An antibody Fv against a Phyllobacteriaceae metallo-endopeptidase domain protein

Our target was a lysine-specific metallo-endopeptidase domain-containing protein from Phyllobacteriaceae. The site spanned several strands, a helix and the neighbouring loops.

The target sequence: MANTAIAGKNDAEWNPPVRFDHSYAGKLTVIYLPQKQVVTACAKLFSKYGVSATSSLVQRGCAAITGRTSCTVIVIDKTYALATPKAVLRHETGHCNGWAADHPN

The starting Fv: VH: EVQLVQSGAEVKKPGSSVKVSCKASGGTLSNLRLSWVRQAPGQGLEWMGGIFPFLDVPNYAQKFQGRVTITADESTSTAYMELSSLRSEDTAVYYCAREDDDTLALDIWGQGTLVTVSS VL: NFMLTQPHSVSESPGKTVTISCTRSSGSINRYFLYWYQQRPGSAPTTVIYRGSERPSGVPDRFSGSIDSSSNSASLTISGLKTEDEADYYCQSVDELLNINVFGGGTKLTVL

In silico complex, binder last:
Amino acid sequence: MANTAIAGKNDAEWNPPVRFDHSYAGKLTVIYLPQKQVVTACAKLFSKYGVSATSSLVQRGCAAITGRTSCTVIVIDKTYALATPKAVLRHETGHCNGWAADHPN
Amino acid sequence: EVQLVQSGAEVKKPGSSVKVSCKASGGTLSNLRLSWVRQAPGQGLEWMGGIFPFLDVPNYAQKFQGRVTITADESTSTAYMELSSLRSEDTAVYYCAREDDDTLALDIWGQGTLVTVSS
Amino acid sequence: NFMLTQPHSVSESPGKTVTISCTRSSGSINRYFLYWYQQRPGSAPTTVIYRGSERPSGVPDRFSGSIDSSSNSASLTISGLKTEDEADYYCQSVDELLNINVFGGGTKLTVL
Repeated sequence: MANTAIAGKNDAEWNPPVRFDHSYAGKLTVIYLPQKQVVTACAKLFSKYGVSATSSLVQRGCAAITGRTSCTVIVIDKTYALATPKAVLRHETGHCNGWAADHPN
Repeated sequence: EVQLVQSGAEVKKPGSSVKVSCKASGGTLSNLRLSWVRQAPGQGLEWMGGIFPFLDVPNYAQKFQGRVTITADESTSTAYMELSSLRSEDTAVYYCAREDDDTLALDIWGQGTLVTVSS
Repeated sequence: NFMLTQPHSVSESPGKTVTISCTRSSGSINRYFLYWYQQRPGSAPTTVIYRGSERPSGVPDRFSGSIDSSSNSASLTISGLKTEDEADYYCQSVDELLNINVFGGGTKLTVL
């Protein structure tokens, strides 16, 4: 019987590069939603702020710069496709810290 | 310049509900979040909840969860706060307040709505 | 969640300086989510400090804010006190994980 993947291991694969992997120096607004609502909410966020499609794979979450020192993230409220809400929050915070949408190293 | 104009004072009986409106003029309700804050006579400010109008997603302080409903209608630039199962302790001035997009400070406040709950 | 504790009242004479403290009970104080509001009787609050230390346009430079990380507290300092500074003052912060706003209990400033 296959062992359930350890959330910490899968979570680490979501993490941004170290240079972006830190607390946001500004106002971080975090919005948790059921996965069914995340894609639509992310589309509304990007349209309103006109800035970045931080991921074409917004099925788990997204981030947008909402002011000079303000960033808003949308995050799944439950684990989806082996990504925990905590891992998604950490990932999207990386985008707030300057990590580009195509996830360069 | 944006102004928030609230509905008028109300007198309610215990066990009833009240719905306070908050209309933005000269702009939109908020680009990010609009909050509701109350102040009982002689007491401090108490945050009740808020809404992200463009998402239609409310969030509530735990104390009010289950009794408060916050909604927004962007087409009319109006938000609503409904508080149910009123008690005398709910006698307060109720404010709507807009978060600044950059600082998140509550920088524009409505004039307040007095709700008196008495039997 | 956390609490913000303020002294209930402070008083001082015109021309003097007063400091109002705001202590966070748990979690670290975050300057980006630290605000001060002034409320005069019968009026809605107005912002006097945001980002822990910055003033909105129109707020006199005798109002200043600071953060002391070691005591996990913020302070509002008003120098050159005027009788018009007599008001209630509230600090406010945010529980970032829950997106809930938290107000301090408020401080009544009396200028004698």

HC and LC mark the antibody's heavy and light chains, and residues with neither label are the target's. Numbering is sequential along each chain. All structures were predicted, and each change in binding reflects how a model rated that variant's interface, with nothing measured.

1. We began with HC Phe52Ile/LC Tyr32Ile, which was predicted to bind far worse than the start. HC Phe52 had rested against Thr29 and Ile31, and LC Tyr32 against Ala25 and Gly26. The new design could not be placed reliably. Isoleucine may have been a poor substitute for a broad, flat ring, though either mutation could have been responsible.

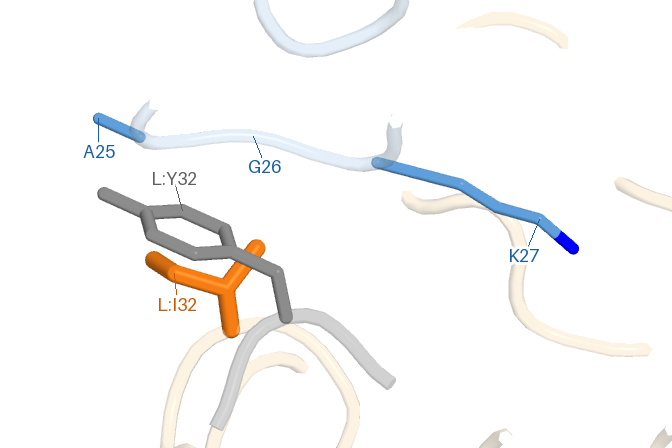
LC Tyr32Ile beside Ala25, Gly26 and Lys27, with the old side chain gray, the new one orange and target residues blue. The close-ups each come from a single predicted structure, whose polar contacts are dashed; some don't hold up in repeat predictions, and the text doesn't count them.

2. With HC Asp102Tyr, computed binding went down sharply. This CDR-H3 aspartate had formed a salt bridge with Arg68 and hydrogen-bonded to its backbone. A bulky, neutral ring presumably suited that loop poorly, but the model found no trustworthy arrangement to inspect.

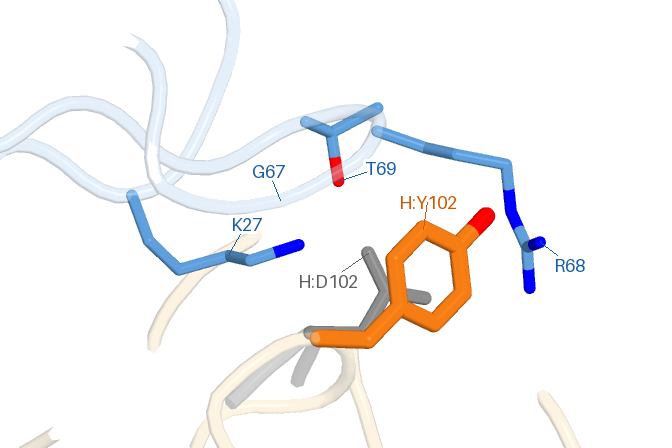
HC Asp102Tyr laid onto the earlier pose, near Gly67, Arg68 and Thr69.

3. HC Phe54Asn/LC Leu97Ile was computed to be strongly unfavorable. HC Phe54 had lain against Lys44, Leu45 and Lys48 on the helix, whereas LC Leu97 had only grazed the target. Losing the ring's hydrophobic packing was the likelier cause, although the new pose was uncertain and neither mutation was tested alone. The start remained the working design.

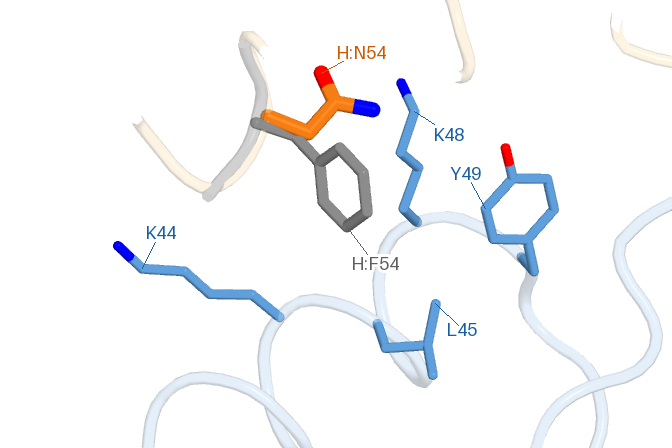
HC Phe54Asn laid onto the earlier pose, near Lys44, Leu45, Lys48 and Tyr49.

4. The modelled interface improved with HC Ser30Asn/LC Glu96Ser. HC residue 30 went from brushing Lys48 to making a backbone hydrogen bond with it, while LC residue 96 shed its charge and stayed in light contact. Elsewhere, HC Asp101 gained a hydrogen bond to Tyr49, and HC Asn31 lost contacts with the helix. The credit could not be divided, and both mutations entered the working design.

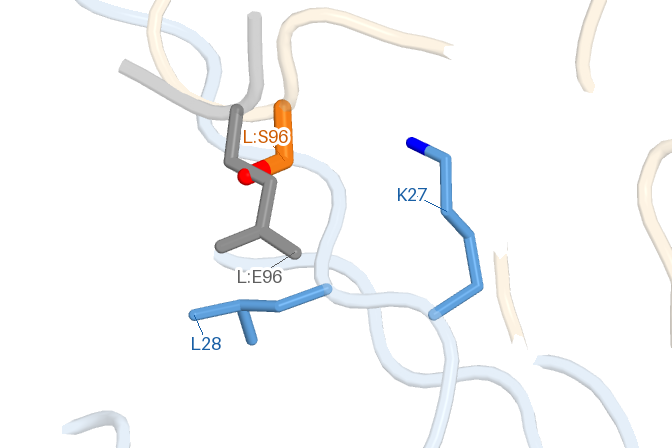
LC Glu96Ser beside Lys27 and Leu28.

5. LC Arg31Ile/LC Phe33Thr was predicted to bind better. LC residue 31 had no lasting target contact in either form, and LC Thr33 sat against Lys27 as the phenylalanine had. LC Asn99 newly packed against Val30, so the light chain may have settled differently. Both mutations were carried forward.

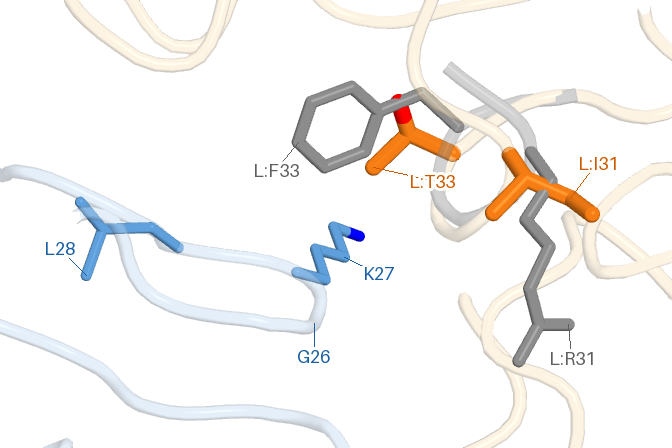
LC Arg31Ile/LC Phe33Thr with Gly26, Lys27 and Leu28.

6. With LC Ser96Leu, the modelled interface deteriorated badly. In the working design, this serine now hydrogen-bonded to the backbone of Leu28. A leucine side chain cannot make that bond and may also have crowded the strand, though no dependable pose emerged to confirm it.

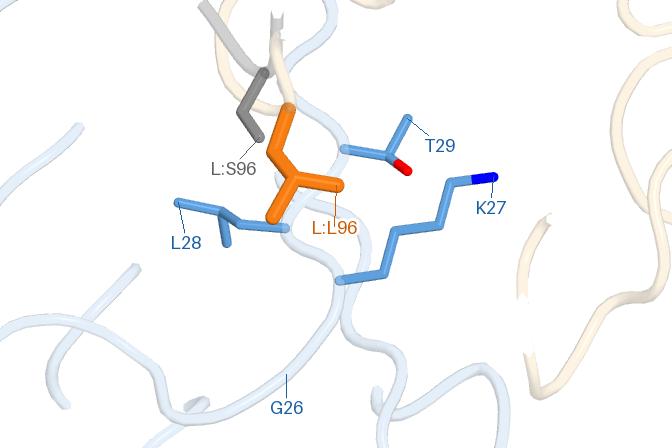
LC Ser96Leu laid onto the earlier pose, near Gly26 through Thr29.

7. HC Leu32Phe/HC Asp102Trp left computed binding about the same. HC residue 32 traded Tyr49 for Thr29 and Thr72, while the tryptophan gave up the Arg68 salt bridge and found no stable partner. LC Asn99 let go of Val30, but LC Glu54 paired with Arg68 and LC Asn30 bonded to the Ala25 backbone. Gains and losses may have cancelled, and neither mutation was kept.

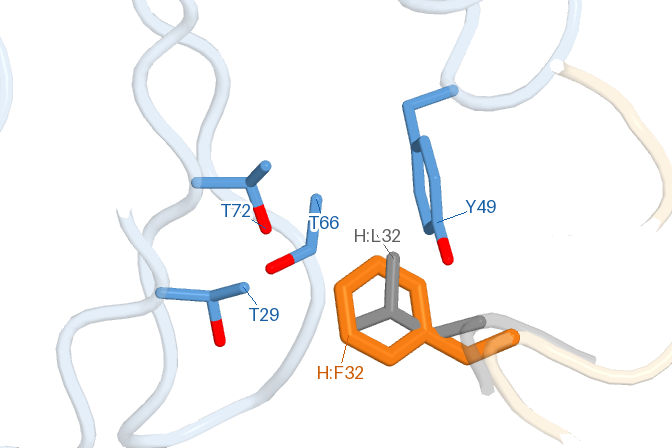
HC Leu32Phe among Thr29, Tyr49, Thr66 and Thr72.

8. HC Asn31Ser was computed to be roughly neutral. Both side chains merely skimmed Lys48, suggesting that little depended on this position. Arg68 again switched partners from HC Asp102 to LC Glu54, and the working design stood.

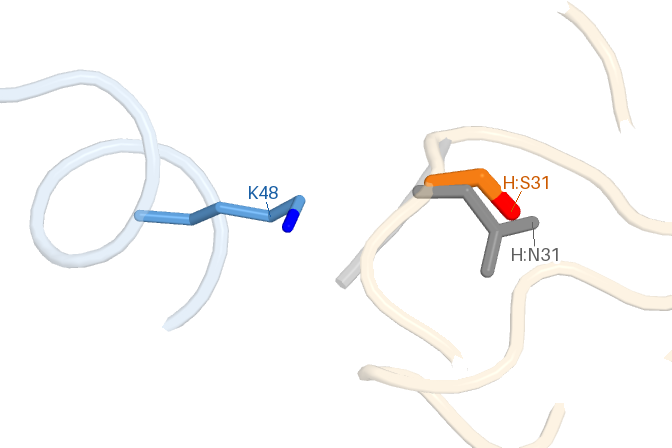
HC Asn31Ser beside Lys48.

9. Computed binding went up with HC Leu104Gly. The leucine had packed against Lys27 and Ser70, whereas glycine hardly reached Lys27. The HC Asp102 salt bridge with Arg68 also disappeared, as did the packing of LC Asn99 against Val30. These losses did not explain the gain; perhaps glycine let CDR-H3 adopt a more comfortable shape. This became the working design.

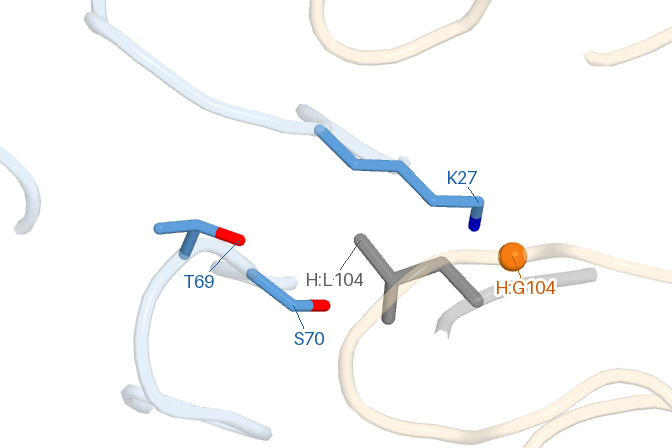
HC Leu104Gly near Lys27, Thr69 and Ser70.

10. LC Asn101Asp was predicted to bind about as well as the working design. Neither side chain held on to the target, which probably made the added charge tolerable. Contacts shifted around Arg68 and Thr69 without net benefit, and the mutation was left behind.

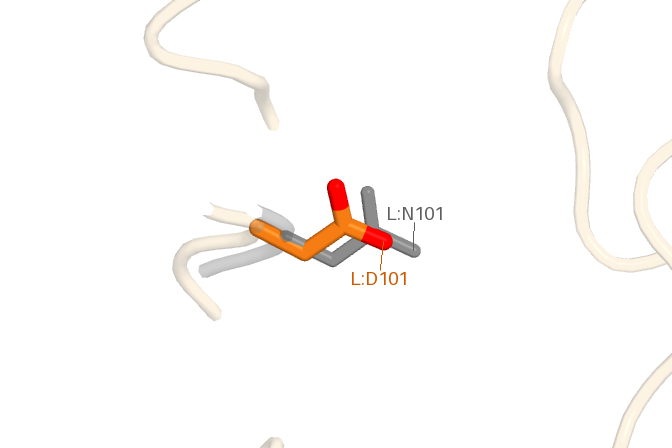
LC Asn101Asp, with no target residue close enough to draw.

11. HC Phe52Ser/HC Asp101Ser was computed to be unfavorable. The ring's packing against Thr29 and Ile31 dwindled to a faint touch on Ile31. HC Ser101 kept the backbone hydrogen bond to Ser70 but lost the aspartate's hydrogen bond and packing with Tyr49. Serine was plausibly too small in either place, though the effects could not be separated.

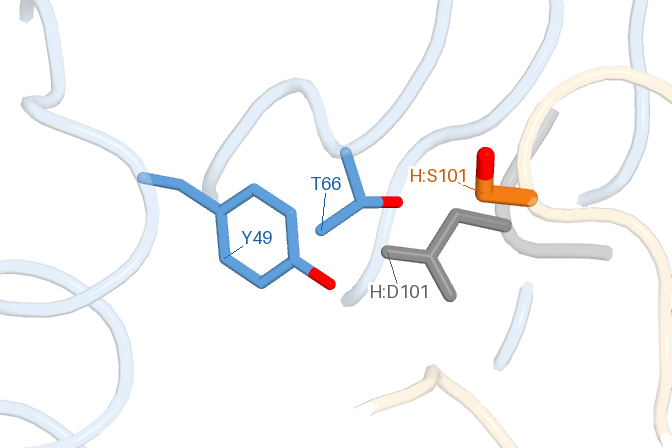
HC Asp101Ser near Tyr49 and Thr66.

12. With HC Asp102Ala, computed binding went down. By now the aspartate nestled against Gly67 and Arg68, hydrogen-bonding to the backbones of Arg68 and Thr69 and to the Thr69 side chain. Alanine only brushed this loop. Since the working design already lacked the salt bridge, the loss pointed to those hydrogen bonds and the close fit.

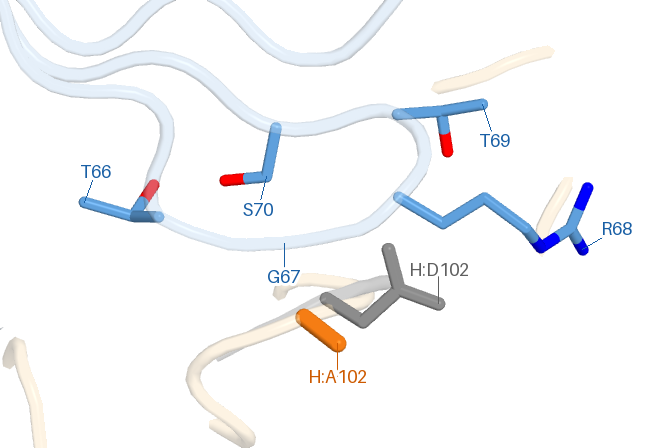
HC Asp102Ala beside Thr66 through Ser70.

13. HC Asp102Pro/LC Leu97Val was predicted to bind worse. Proline, with neither a polar side chain nor a backbone NH, made only glancing contact with the same loop. LC residue 97 was marginal before and after, so the missing aspartate was the more probable cause.

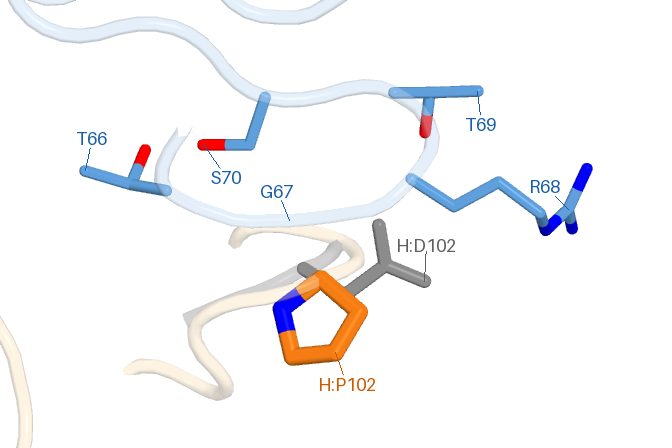
HC Asp102Pro beside Thr66 through Ser70.

14. The modelled interface deteriorated with HC Leu32Thr/HC Asp102Gln. Threonine lost the leucine's packing against Thr29 and Tyr49, and the longer glutamine bonded to the Thr66 backbone instead of Arg68 and Thr69. HC Asn30 and HC Asp101 also lost their backbone hydrogen bonds to the target. Either mutation could have contributed.

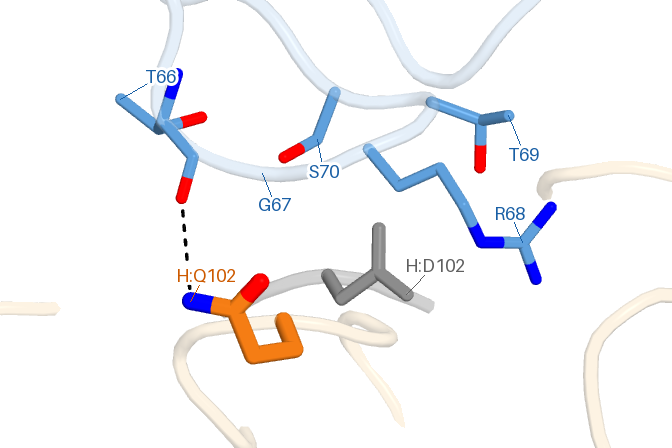
HC Asp102Gln beside Thr66 through Ser70.

15. HC Asn31Ser/HC Ala105Ser made little difference to computed binding. HC residue 31 still only grazed Lys48 and Tyr49, and HC residue 105 had no persistent contact either way. Both seemed peripheral, and neither mutation was adopted.

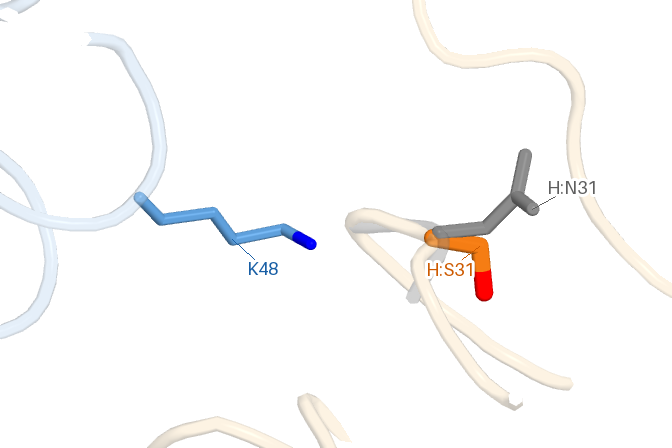
HC Asn31Ser near Lys48.

16. With HC Asn31Ser/HC Asp56Gly, the modelled interface held roughly level. HC residue 31 kept its light touch on the helix. HC residue 56, although flanked by CDR-H2 residues that packed against the target, made no sustained contact itself, which probably explained its tolerance. The working design was retained.

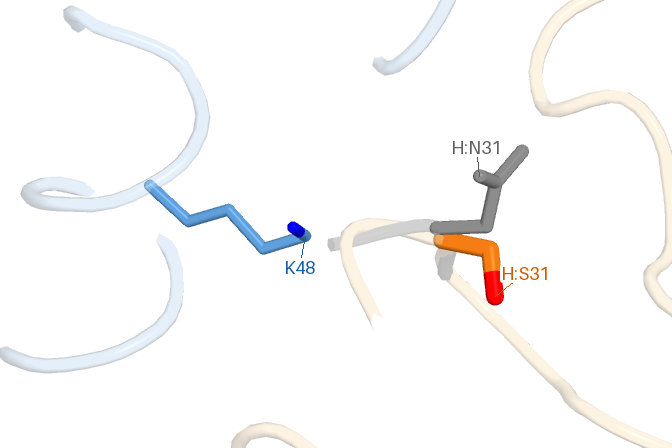
HC Asn31Ser shown with Lys48.

17. HC Asp102Tyr, now made in the working design, was computed to be unfavorable. Tyrosine replaced the aspartate's hydrogen bonds with a faint contact on Arg68. The bonds from HC Asp101 to Ser70 and from LC Arg51 to Thr69 also vanished, suggesting that the ring disturbed its neighbours.

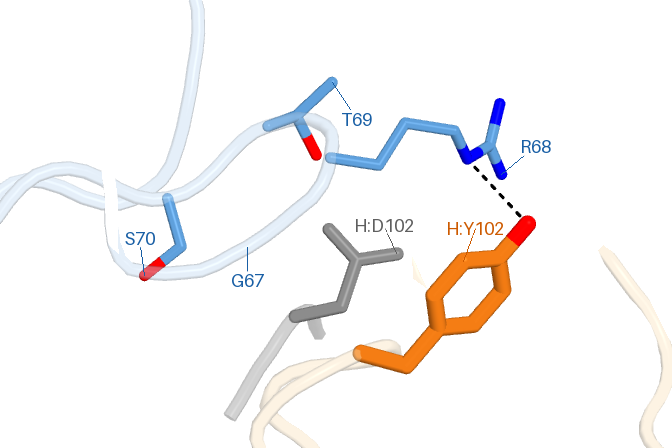
HC Asp102Tyr beside Gly67 through Ser70.

18. HC Asn31Ser on its own left predicted binding essentially unchanged. Serine, like asparagine, scarcely met Lys48 and Tyr49, as one might expect at the rim of an interface. It was not taken up.

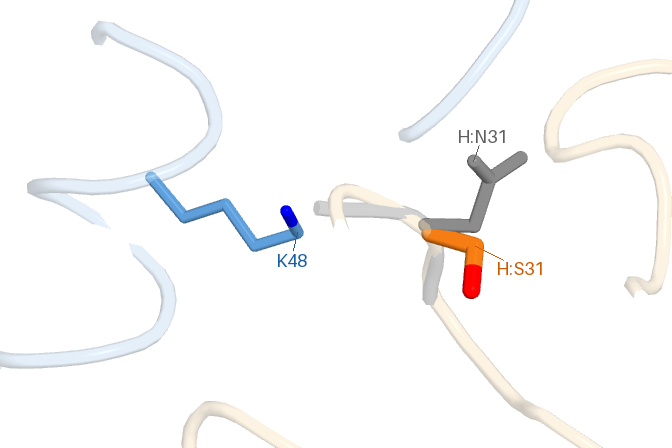
HC Asn31Ser next to Lys48.

The best overall was design 9, which carried HC Ser30Asn/HC Leu104Gly and LC Arg31Ile/LC Phe33Thr/LC Glu96Ser. It was predicted to bind far better than the start, with a confidently modelled interface.

Its sequence: VH: EVQLVQSGAEVKKPGSSVKVSCKASGGTLNNLRLSWVRQAPGQGLEWMGGIFPFLDVPNYAQKFQGRVTITADESTSTAYMELSSLRSEDTAVYYCAREDDDTGALDIWGQGTLVTVSS VL: NFMLTQPHSVSESPGKTVTISCTRSSGSINIYTLYWYQQRPGSAPTTVIYRGSERPSGVPDRFSGSIDSSSNSASLTISGLKTEDEADYYCQSVDSLLNINVFGGGTKLTVL

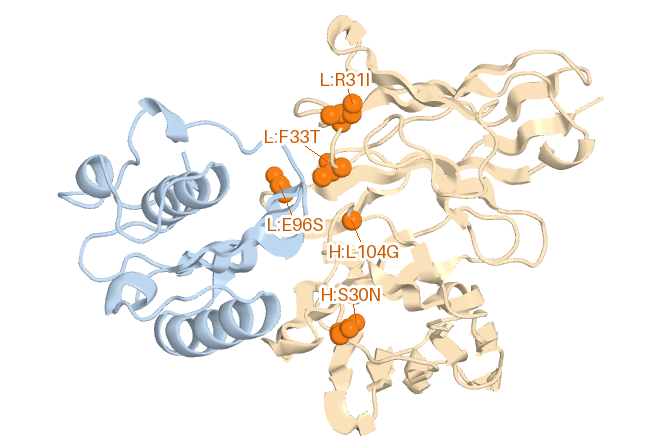
The whole final complex, with the target pale blue, the binder pale orange and the side chains that differ from the start as orange spheres.

So what did this target want from a binder? The predictions favored hydrophobic cover over its strands and helix: HC Phe52 on Thr29 and Ile31, and HC Phe54 on Lys44, Leu45 and Lys48, supported by HC Leu32, HC Leu55 and HC Val57. LC Tyr32 added a ring over Ala25 and Gly26. Every design that removed one of these three rings fared worse, though always alongside a second mutation.

They also favored short polar side chains in CDR-H3, with HC Asp101 bonding to Tyr49 and Ser70, and HC Asp102 to the loop at Arg68 and Thr69, where LC Arg51 also bonded. No replacement for HC Asp102 did better, and only tryptophan, paired with HC Leu32Phe, broke even. Near Lys27 and Leu28, the preference was for small residues: glycine at HC 104 and, as parts of paired mutations, threonine at LC 33 and serine at LC 96.

The predictions argued against shrinking the three packing rings, giving up the aspartates' hydrogen bonds, or putting leucine at LC 96. They offered little reward for the mutations tried at HC 31, HC 56, HC 105 and LC 101.